Engineer: What is the target, and where is the site?

Analyst: It is a metal-sensing transcriptional repressor from Actinomycetota. The site is a largely helical surface mixing basic side chains with glutamines and small residues.

Engineer: Here is the target sequence: MKGKTAVAKNSHALEDQEQLDAVIKRMKRAQGQVAAVVRMLEEGRSCEEVVHQMAAVGKAVNTAAFTLISASLKECLIEDGRDLDQTTEKLQKLFLSLA

The starting antibody Fv is: VH: EVQLVESGGGLVQPGGSLRLSCAASGYTFTDYFINWVRQAPGKGLEWVGRIFPEEDDIQYSGKFKGRFTISADTSKNTAYLQMNSLRAEDTAVYYCARADDDFESGLDVWGQGTLVTVSS VL: DIQMTQSPSSLSASVGDRVTITCRSSQSISKDDPYNSLEWYQQKPGKAPKLLIYKASSLQSGVPSRFSGSGSGTDFTLTISSLQPEDFATYYCFQSDVLTATFGQGTKVEIK

Here is the predicted structure of the unmutated complex.
């Protein structure tokens, strides 16, 4: 119970509005790309074309996640650098979950 | 200052190949699409295709039947248009133009264009 | 393929006139695609095109307020409320979504 409360501090919403807006923008692009994949499938486009578009979707989502992770790390280091090892381990886990 | 500069145009024989370059500066290259647009002498604008370099997300007009290939080199902030099996009707000024990646903005910056002439 | 048809192909007008150009898509690209965009461009001889209107009705920064856009679905309009000497040019509509894009054939606005 007590140890779980510290996790909530490290998972706060991103406060840097410029970085948050960048992540939102990239996710909106990914949303459009997913819609495009659905349309390609409904139209009977070739498997090669669809898979190439799906790959672009994956890259867009990963870029957005990397931006979010990087901006969150910056905020954690600026606000509280005392527990750097724990913050680094948490961010490493998040990054690896994108693999 | 945001700037796009096309190069690589010139005279080429039918059936030949040519690669155009679009060098970008003054902005984060990987945050924007680069579009290729052409205009034959005395004619209207024609969309060729586009690339979002960060994701290698590429679309083409179906009109070219796979003769043209778009690519980008993010280390050089440059997009390319590879044109193969060129025909007389490919004679045009070729522009590159950028667009934001959210599809809510237009082609806000254009290059000066580079002329491609396909003639015997 | 989706085609964009502009009307008229050309027109003659005097300074101060109200000018209306229409653009019609052969069909709506998709109601389910939230990223469908309609834009208007101005081009003068020997120059690259210039963006005037995006998202059908939003005025690009630096473009005079005499330019306005309207419409939805398949029918769109560019209006110049009071034509100025610098507005004699060719105007293009452009529709794009995440898979494709198409220019209209253009409308030449000439001095009367």
């Amino acid at each position: 119970m007590k140890g779980k409360t510290a996790v909530a501090k490290n998972s706060h919403a991103l406060e840097d509005q410029e970085q948050l807006d960048a992540v939102i923008k990239r996710m909106k692009r990914a949303q459009g790309q997913v819609a495009a994949v659905v349309r390609m499938l409904e139209e009977g486009r070739s498997c090669e074309e669809v898979v190439h578009q799906m790959a672009a979707v994956g890259k867009a989502v990963n870029t957005a996640a990397f931006t979010l992770i990087s901006a969150s790390l910056k905020e954690c280091l600026i606000e509280d650098g005392r527990d750097l090892d724990q913050t680094t381990e948490k961010l490493q886990k998040l990054f690896l979950s994108l693999a | 200052e945001v700037q796009l500069v096309e190069s690589g145009g010139g005279l080429v024989q039918p059936g030949g190949s040519l690669r155009l370059s679009c060098a970008a500066s003054g902005y984060t290259f990987t945050d924007y699409f680069i579009n290729w647009v052409r205009q034959a002498p005395g004619k209207g604008l024609e969309w060729v295709g586009r690339i979002f370099p960060e994701e290698d997300d590429i679309q083409y007009s179906g009109k070219f039947k796979g003769r043209f290939t778009i690519s980008a080199d993010t280390s050089k902030n440059t997009a390319y248009l590879q044109m193969n099996s060129l025909r007389a009707e490919d004679t045009a000024v070729y522009y590159c133009a950028r667009a934001d990646d959210d599809f809510e903005s237009g082609l806000d910056v254009w290059g000066q264009g580079t002329l491609v002439t396909v003639s015997s | 393929d989706i085609q964009m048809t502009q009307s008229p192909s050309s027109l003659s007008a005097s300074v101060g006139d109200r000018v209306t150009i229409t653009c019609r898509s052969s069909q709506s690209i998709s109601k389910d695609d939230p990223y469908n965009s309609l834009e208007w461009y101005q081009q003068k001889p020997g120059k690259a095109p210039k963006l005037l209107i995006y998202k059908a009705s939003s005025l690009q920064s630096g473009v005079p307020s005499r330019f306005s856009g309207s419409g939805s679905g398949t029918d769109f309009t560019l209006t110049i409320s009071s034509l100025q000497p610098e507005d004699f040019a060719t105007y293009y509509c452009f529709q794009s979504d995440v898979l494709t894009a198409t220019f209209g054939q253009g409308t030449k606005v000439e001095i009367k």

Analyst: Numbering is sequential along each chain. Antibody residues carry a heavy-chain or light-chain label; unlabelled ones are the target's. All structures and binding effects are computed, not measured, and may be mistaken.

Engineer: The start is our incumbent. Heavy-chain Glu55 in CDR-H2 salt-bridges Arg29, hydrogen-bonds to Gln33 and touches Lys59 and Ala60. Light-chain Val98 in CDR-L3 rests against Gly32 and Ala36. What about heavy-chain E55Y with light-chain V98K?

Analyst: The pair is predicted to destabilize the complex greatly. No reliable pose emerges, but removing an acid and adding a base plausibly suits this basic surface poorly.

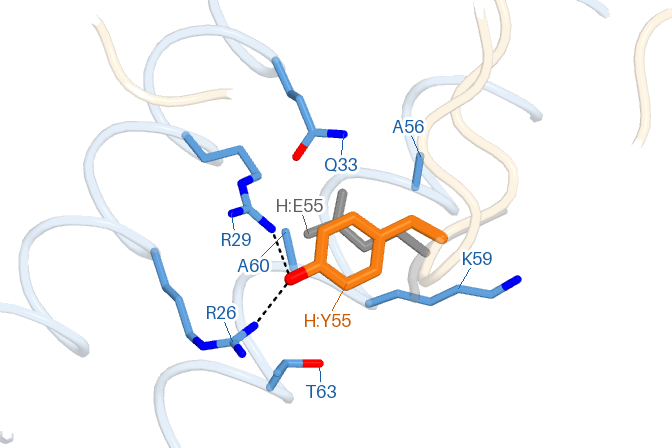
Heavy-chain E55Y near Arg29, Gln33 and Lys59, with the old side chain gray, the new one orange and target residues blue. Only one of the repeated predictions is pictured each time, with dashes for its possible hydrogen bonds; a bond that most other predictions lack is treated as absent in the text.

Engineer: Next are heavy-chain F33Y and D56K with light-chain L99I. The phenylalanine lies against Arg29, the aspartate grazes Lys59, and the leucine meets Ala36, Arg39 and Met40.

Analyst: Computed binding goes down. The pose is too uncertain to read, though the new lysine could repel Lys59.

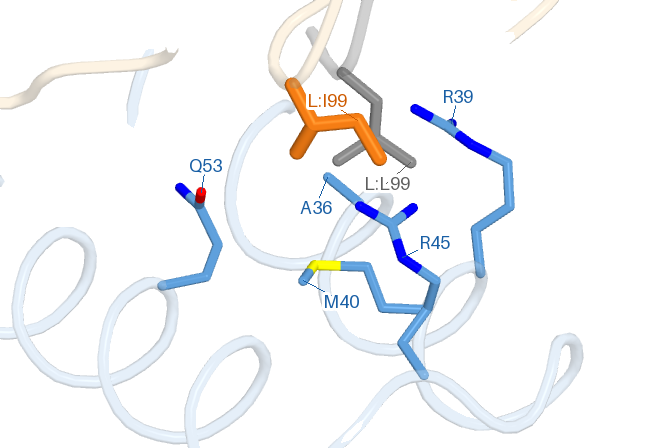
Light-chain L99I near Ala36, Arg39 and Met40.

Engineer: Heavy-chain Glu54 brushes Arg26 and Thr63, and heavy-chain Asp102 touches Lys25. Light-chain Tyr35 covers Gln31 and Gly32, hydrogen-bonding to Gln31 and the Lys28 backbone. How about heavy-chain E54V and D102G with light-chain Y35W?

Analyst: The modelled interaction is about the same, so the incumbent stays. Valine meets Thr63, glycine hardly reaches Lys25, and tryptophan extends to Ala35 without the hydrogen bonds. Added packing may offset lost polar contacts.

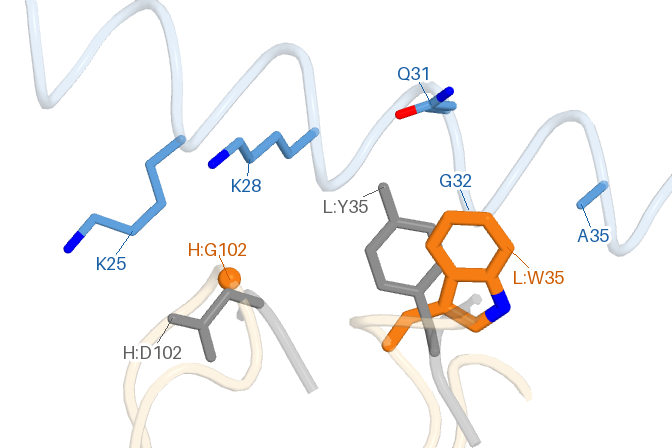
Light-chain Y35W and heavy-chain D102G near Lys25, Gln31, Gly32 and Ala35.

Engineer: And heavy-chain D57W alone? That CDR-H2 aspartate salt-bridges Arg29, hydrogen-bonds to Gln33 and Gln53, and touches Ala56.

Analyst: It is predicted to stabilize the complex and becomes the incumbent. Tryptophan lies against Arg29, Gln33 and Ala56 and still hydrogen-bonds to Gln53, as the heavy-chain Ile58 backbone now does. Heavy-chain Asp101 picks up a salt bridge to Arg29. Burying a broad ring here probably outweighs the lost charge.

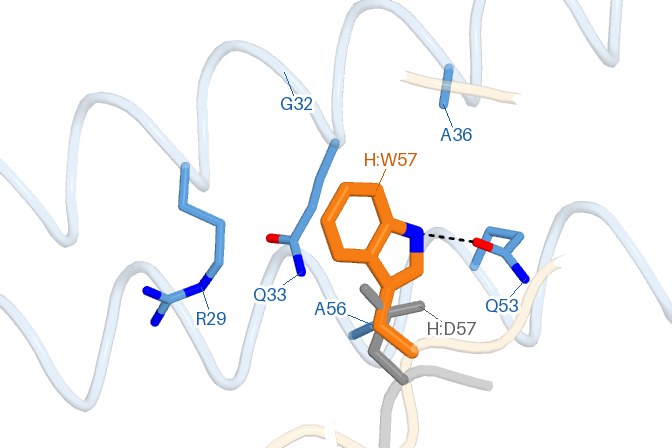
Heavy-chain D57W near Arg29, Gln33, Gln53 and Ala56.

Engineer: What about heavy-chain T30D and W57D with light-chain Y35F? The threonine has no lasting contact, the tryptophan sits as described, and the tyrosine hydrogen-bonds to Gln31 and the Lys28 backbone.

Analyst: The modelled interaction gets weaker. Heavy-chain Asp30 finds no partner, heavy-chain Asp57 resumes its original contacts, and phenylalanine touches Lys28, Arg29 and Gly32 without hydrogen bonds. Losing the tryptophan is the likeliest cause.

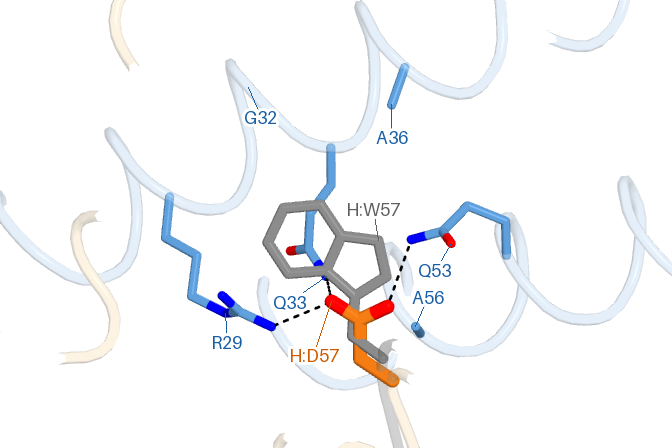
Heavy-chain W57D near Arg29, Gln33, Gln53 and Ala56.

Engineer: Heavy-chain Phe52 and Trp57 both lean on Arg29. What happens with heavy-chain F52T and W57Q?

Analyst: Computed binding goes down sharply, with no dependable pose. Removing both rings may leave the arginine poorly supported, but their shares cannot be separated.

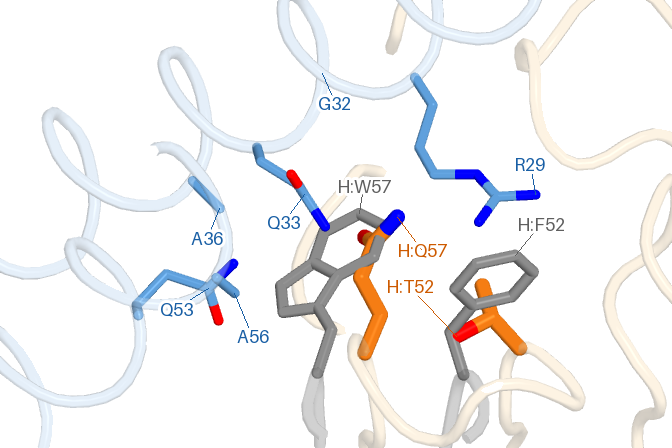
Heavy-chain W57Q and F52T near Arg29, Gln33 and Ala56.

Engineer: Suppose heavy-chain W57D and light-chain Y35F come by themselves, replacing the ring by Gln33 and Ala56 and the tyrosine bonded to Gln31.

Analyst: This is predicted to destabilize the complex. Aspartate again pairs with Arg29, phenylalanine touches Lys28 and Gly32, and the heavy-chain Ile58 backbone lets go of Gln53. The earlier decline therefore does not require heavy-chain T30D.

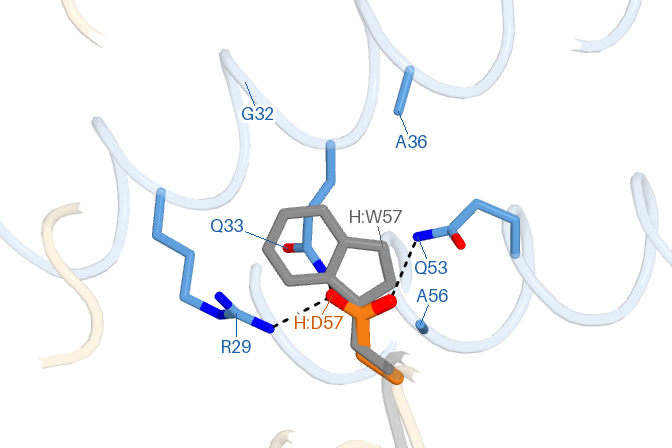
Heavy-chain W57D beside Arg29, Gln33 and Gln53.

Engineer: What if light-chain Y35F, at that same tyrosine, accompanies heavy-chain E55F, at the glutamate bonded to Arg29 and Gln33?

Analyst: The modelled interaction gets weaker. Heavy-chain Phe55 touches Arg29, Lys59, Ala60 and Thr63, while light-chain Phe35 covers Gln31 and Gly32. Both lose their polar bonds, and I suspect packing cannot replace an acid between Arg29 and Lys59.

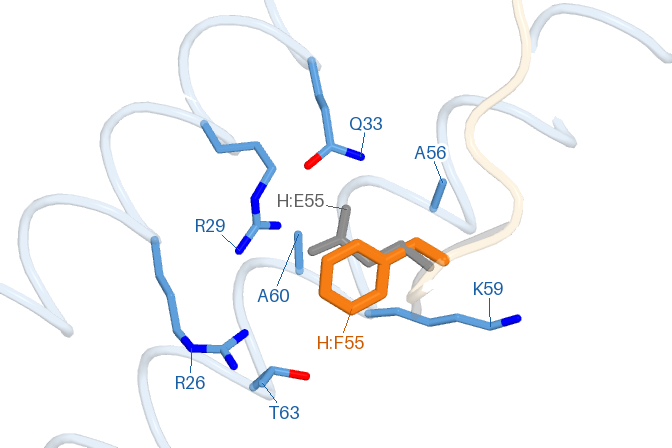
Heavy-chain E55F near Arg29, Lys59, Ala60 and Thr63.

Engineer: Another mutant changes that glutamate by heavy-chain E55D and adds light-chain D32K, at a CDR-L1 aspartate with no persistent contact.

Analyst: Computed binding goes up, and both substitutions enter the incumbent. Aspartate keeps the Arg29 and Gln33 bonds and touches Ala56 and Lys59; the lysine finds no steady partner. Heavy-chain Glu54 also pairs with Arg29, and heavy-chain Trp57 reaches Ala36 but loses its Gln53 hydrogen bond. The shorter acid may seat the loop better, though neither substitution is isolated.

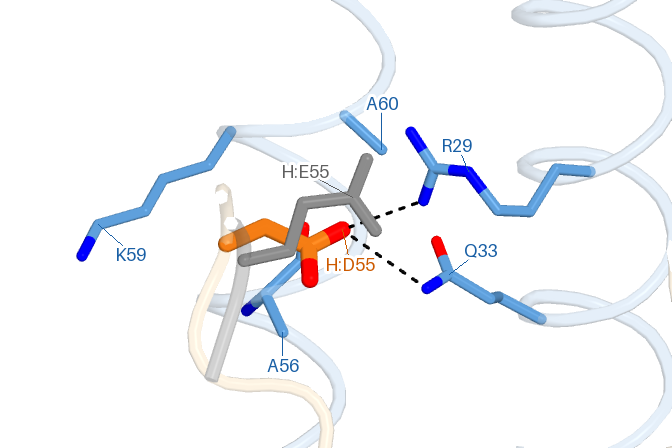
Heavy-chain E55D near Arg29, Gln33, Ala56 and Lys59.

Engineer: Heavy-chain Asp31 pairs with Arg26, heavy-chain Phe52 contacts Arg29, and light-chain Asp33 pairs with Arg39. How do heavy-chain D31G and F52R fare with light-chain D33F?

Analyst: They are predicted to destabilize the complex severely. No trustworthy pose remains. Removing arginine-paired acids while placing a positive charge beside Arg29 probably spoils the charge match.

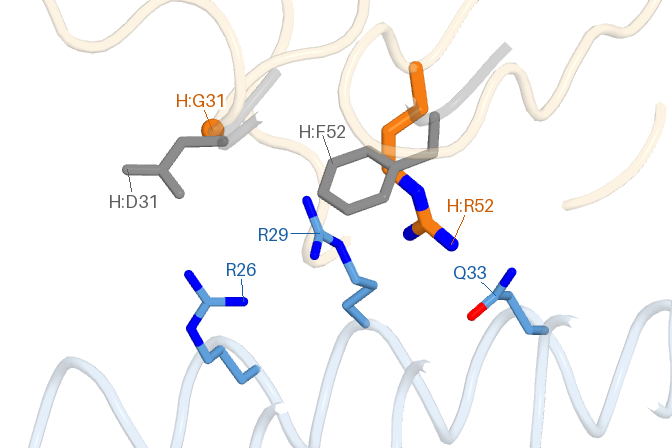
Heavy-chain F52R and D31G near Arg26, Arg29 and Gln33.

Engineer: Consider heavy-chain I58N with light-chain V98G. The isoleucine's backbone bonds to Gln53, and the valine covers Gly32, Ala35 and Ala36.

Analyst: Computed binding goes down. Asparagine keeps the backbone bond and adds a hydrogen bond to His52, but glycine only skims Ala36. These small target residues probably need an antibody side chain to fill the space above them.

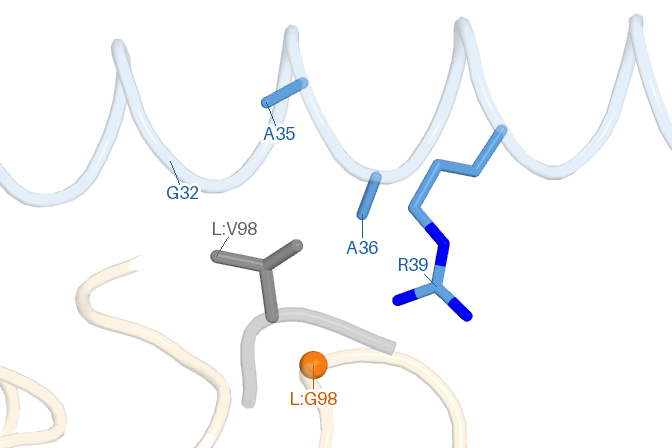
Light-chain V98G near Gly32, Ala35 and Ala36.

Engineer: Heavy-chain Phe33 contacts Arg29, while heavy-chain Glu54 salt-bridges Arg26 and Arg29 and touches Thr63. What do heavy-chain F33I and E54R do?

Analyst: The modelled interaction gets weaker. Isoleucine makes no lasting contact, and the new arginine sits close to Arg26. Since valine was tolerated there in an earlier combination, repulsion may matter more than the missing acid, and the lost ring may contribute.

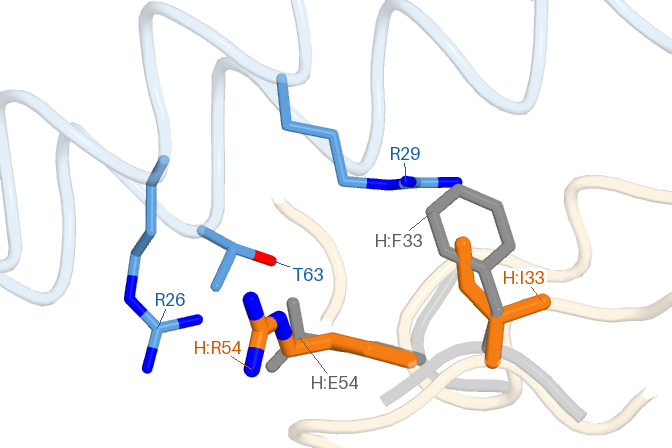
Heavy-chain E54R and F33I near Arg26, Arg29 and Thr63.

Engineer: Now heavy-chain D56N and D101S with light-chain Y35F. The first aspartate bonds to His52 through its backbone, the second pairs with Lys25 and touches Arg29, and the tyrosine hydrogen-bonds to Gln31.

Analyst: The combination is predicted to stabilize the complex, and all three carry forward. Asparagine retains the backbone bond, serine just grazes Lys25 and Arg29, and phenylalanine covers Gln31 and Gly32 without hydrogen bonding. The contacts do not explain the gain, though less crowding among acids might. Light-chain Y35F may not have caused the earlier declines.

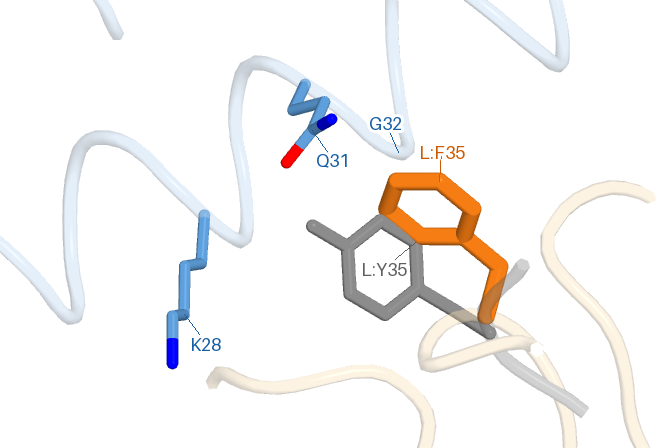
Light-chain Y35F near Lys28, Gln31 and Gly32.

Engineer: What about heavy-chain I58Y and D100R? The isoleucine's backbone holds Gln53, and the CDR-H3 aspartate salt-bridges Lys25.

Analyst: The modelled interaction gets much weaker. Tyrosine keeps the backbone bond and leans on Gln53, but arginine has no stable contact, and heavy-chain Phe103 leaves Gly32 and Gln33. Reversing the charge facing Lys25 is the likelier cause.

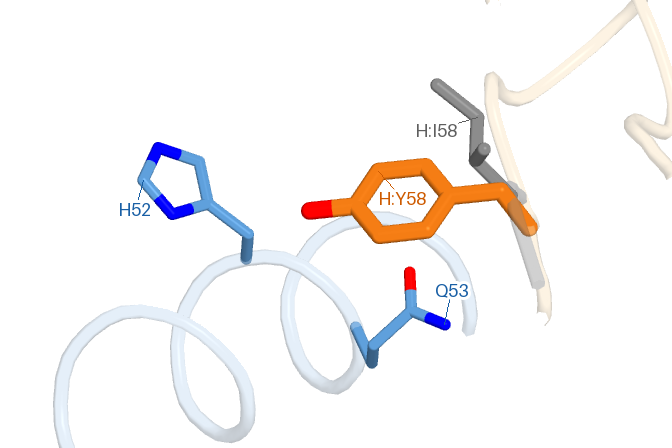
Heavy-chain I58Y near His52 and Gln53.

Engineer: Take heavy-chain F33Y, at the ring against Arg29, with light-chain V98M, at the valine over Gly32, Ala35 and Ala36.

Analyst: Computed binding is essentially unchanged, and the incumbent stays. Tyrosine hydrogen-bonds to Arg29 and methionine touches Gly32 and Gln33, while heavy-chain Glu54 trades its salt bridges for a Thr63 hydrogen bond. Gains and losses seem to cancel.

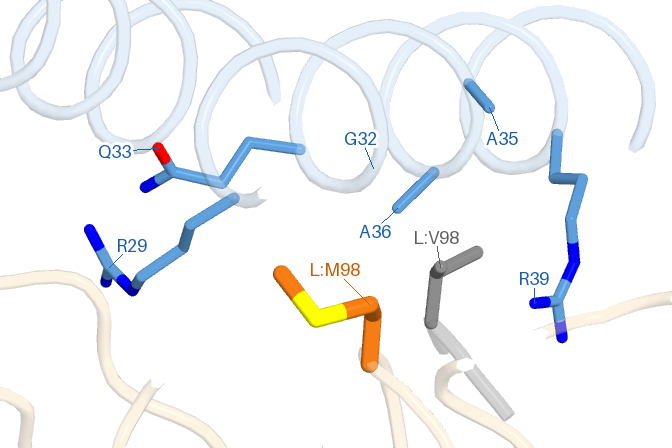
Light-chain V98M near Gly32, Gln33 and Ala36.

Engineer: And heavy-chain F52L alone, where the phenylalanine rests against Arg29?

Analyst: It is predicted to destabilize the complex markedly. Leucine still touches Arg29, but heavy-chain Phe33 loses that contact and the heavy-chain Asn56 backbone releases His52. A flat aromatic face probably supports both the arginine and the surrounding loops in a way hydrophobic bulk alone cannot.

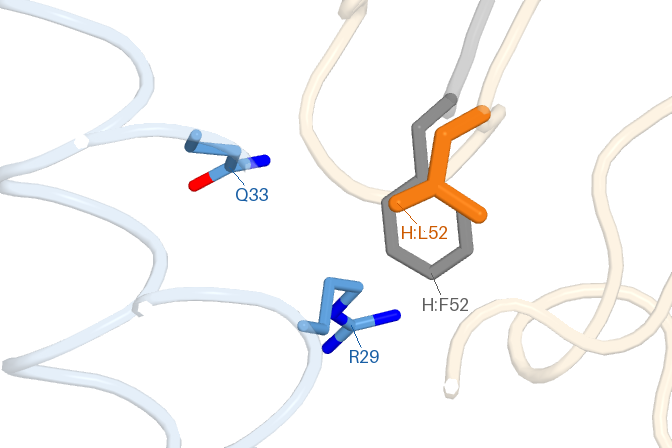
Heavy-chain F52L near Arg29 and Gln33.

Engineer: How about heavy-chain F33Y, S101D and D102G? The phenylalanine contacts Arg29, the serine brushes Lys25 and Arg29, and the aspartate brushes Lys25.

Analyst: Computed binding goes down steeply. Tyrosine hydrogen-bonds to Arg29, the restored aspartate pairs with Lys25, and glycine skims Lys25. Heavy-chain Glu54 loses its salt bridges, but that also happened in the heavy-chain F33Y mutant that held level. Glycine may loosen CDR-H3, yet the contacts leave the size of this drop unexplained.

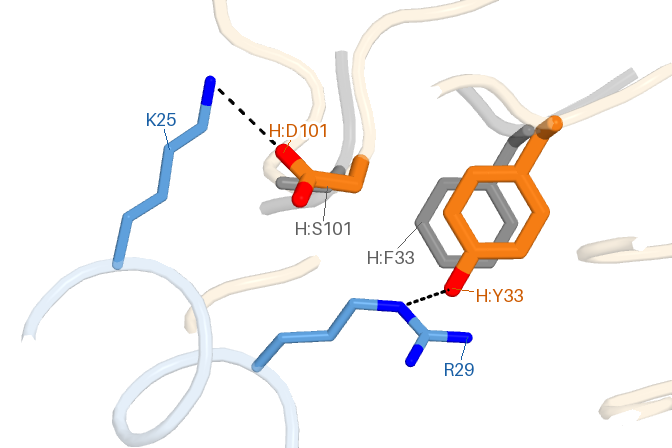
Heavy-chain S101D and F33Y near Lys25 and Arg29.

Engineer: Heavy-chain Trp57 now spans Gln33, Ala36, Val37, Gln53 and Ala56. What does heavy-chain W57Q do alone?

Analyst: The modelled interaction gets far weaker. Glutamine keeps only Ala56, and the CDR-H2 backbone bonds to His52 and Gln53 disappear. The large ring appears to fill this patch and hold the loop in position.

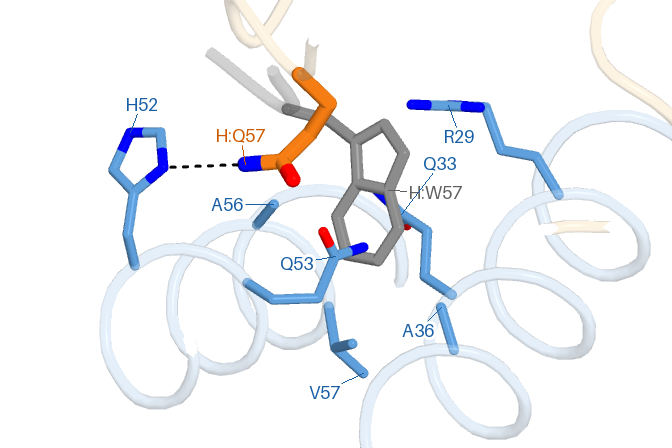
Heavy-chain W57Q near Gln33, Ala36, Gln53 and Ala56.

Engineer: Which design is best overall?

Analyst: The one carrying heavy-chain E55D, D56N, D57W and D101S with light-chain D32K and Y35F. Its computed binding is far stronger than the start's, with moderate confidence in the interface.

Its sequence is: VH: EVQLVESGGGLVQPGGSLRLSCAASGYTFTDYFINWVRQAPGKGLEWVGRIFPEDNWIQYSGKFKGRFTISADTSKNTAYLQMNSLRAEDTAVYYCARADSDFESGLDVWGQGTLVTVSS VL: DIQMTQSPSSLSASVGDRVTITCRSSQSISKKDPFNSLEWYQQKPGKAPKLLIYKASSLQSGVPSRFSGSGSGTDFTLTISSLQPEDFATYYCFQSDVLTATFGQGTKVEIK

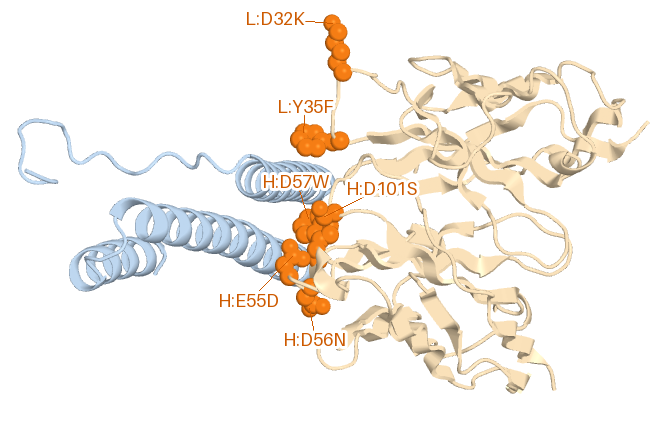
The whole final complex, with the target pale blue, the antibody pale orange and side chains that differ from the start as orange spheres.

Engineer: So what does this target want?

Analyst: The predictions most clearly favor tryptophan at heavy-chain 57, over Gln33, Ala36, Val37, Gln53 and Ala56, and phenylalanine at heavy-chain 52, against Arg29. Heavy-chain Phe33 and Phe103 add further rings around that arginine.

Evidence from combined substitutions is less certain. It favors acids facing the basic residues: heavy-chain Asp55 and Glu54 at Arg29, heavy-chain Asp31 at Arg26 and heavy-chain Asp100 at Lys25. It also favors a hydrophobic side chain at light-chain 98 and a ring at light-chain 35, both over Gly32.

The predictions argue against shrinking the key aromatics, replacing the heavy-chain 55 acid with a ring, leaving light-chain 98 without a side chain, or pointing positive charge at Lys25, Arg26 or Arg29. They do not reward every salt bridge, though: the best design does without those once made by heavy-chain Asp57 and Asp101.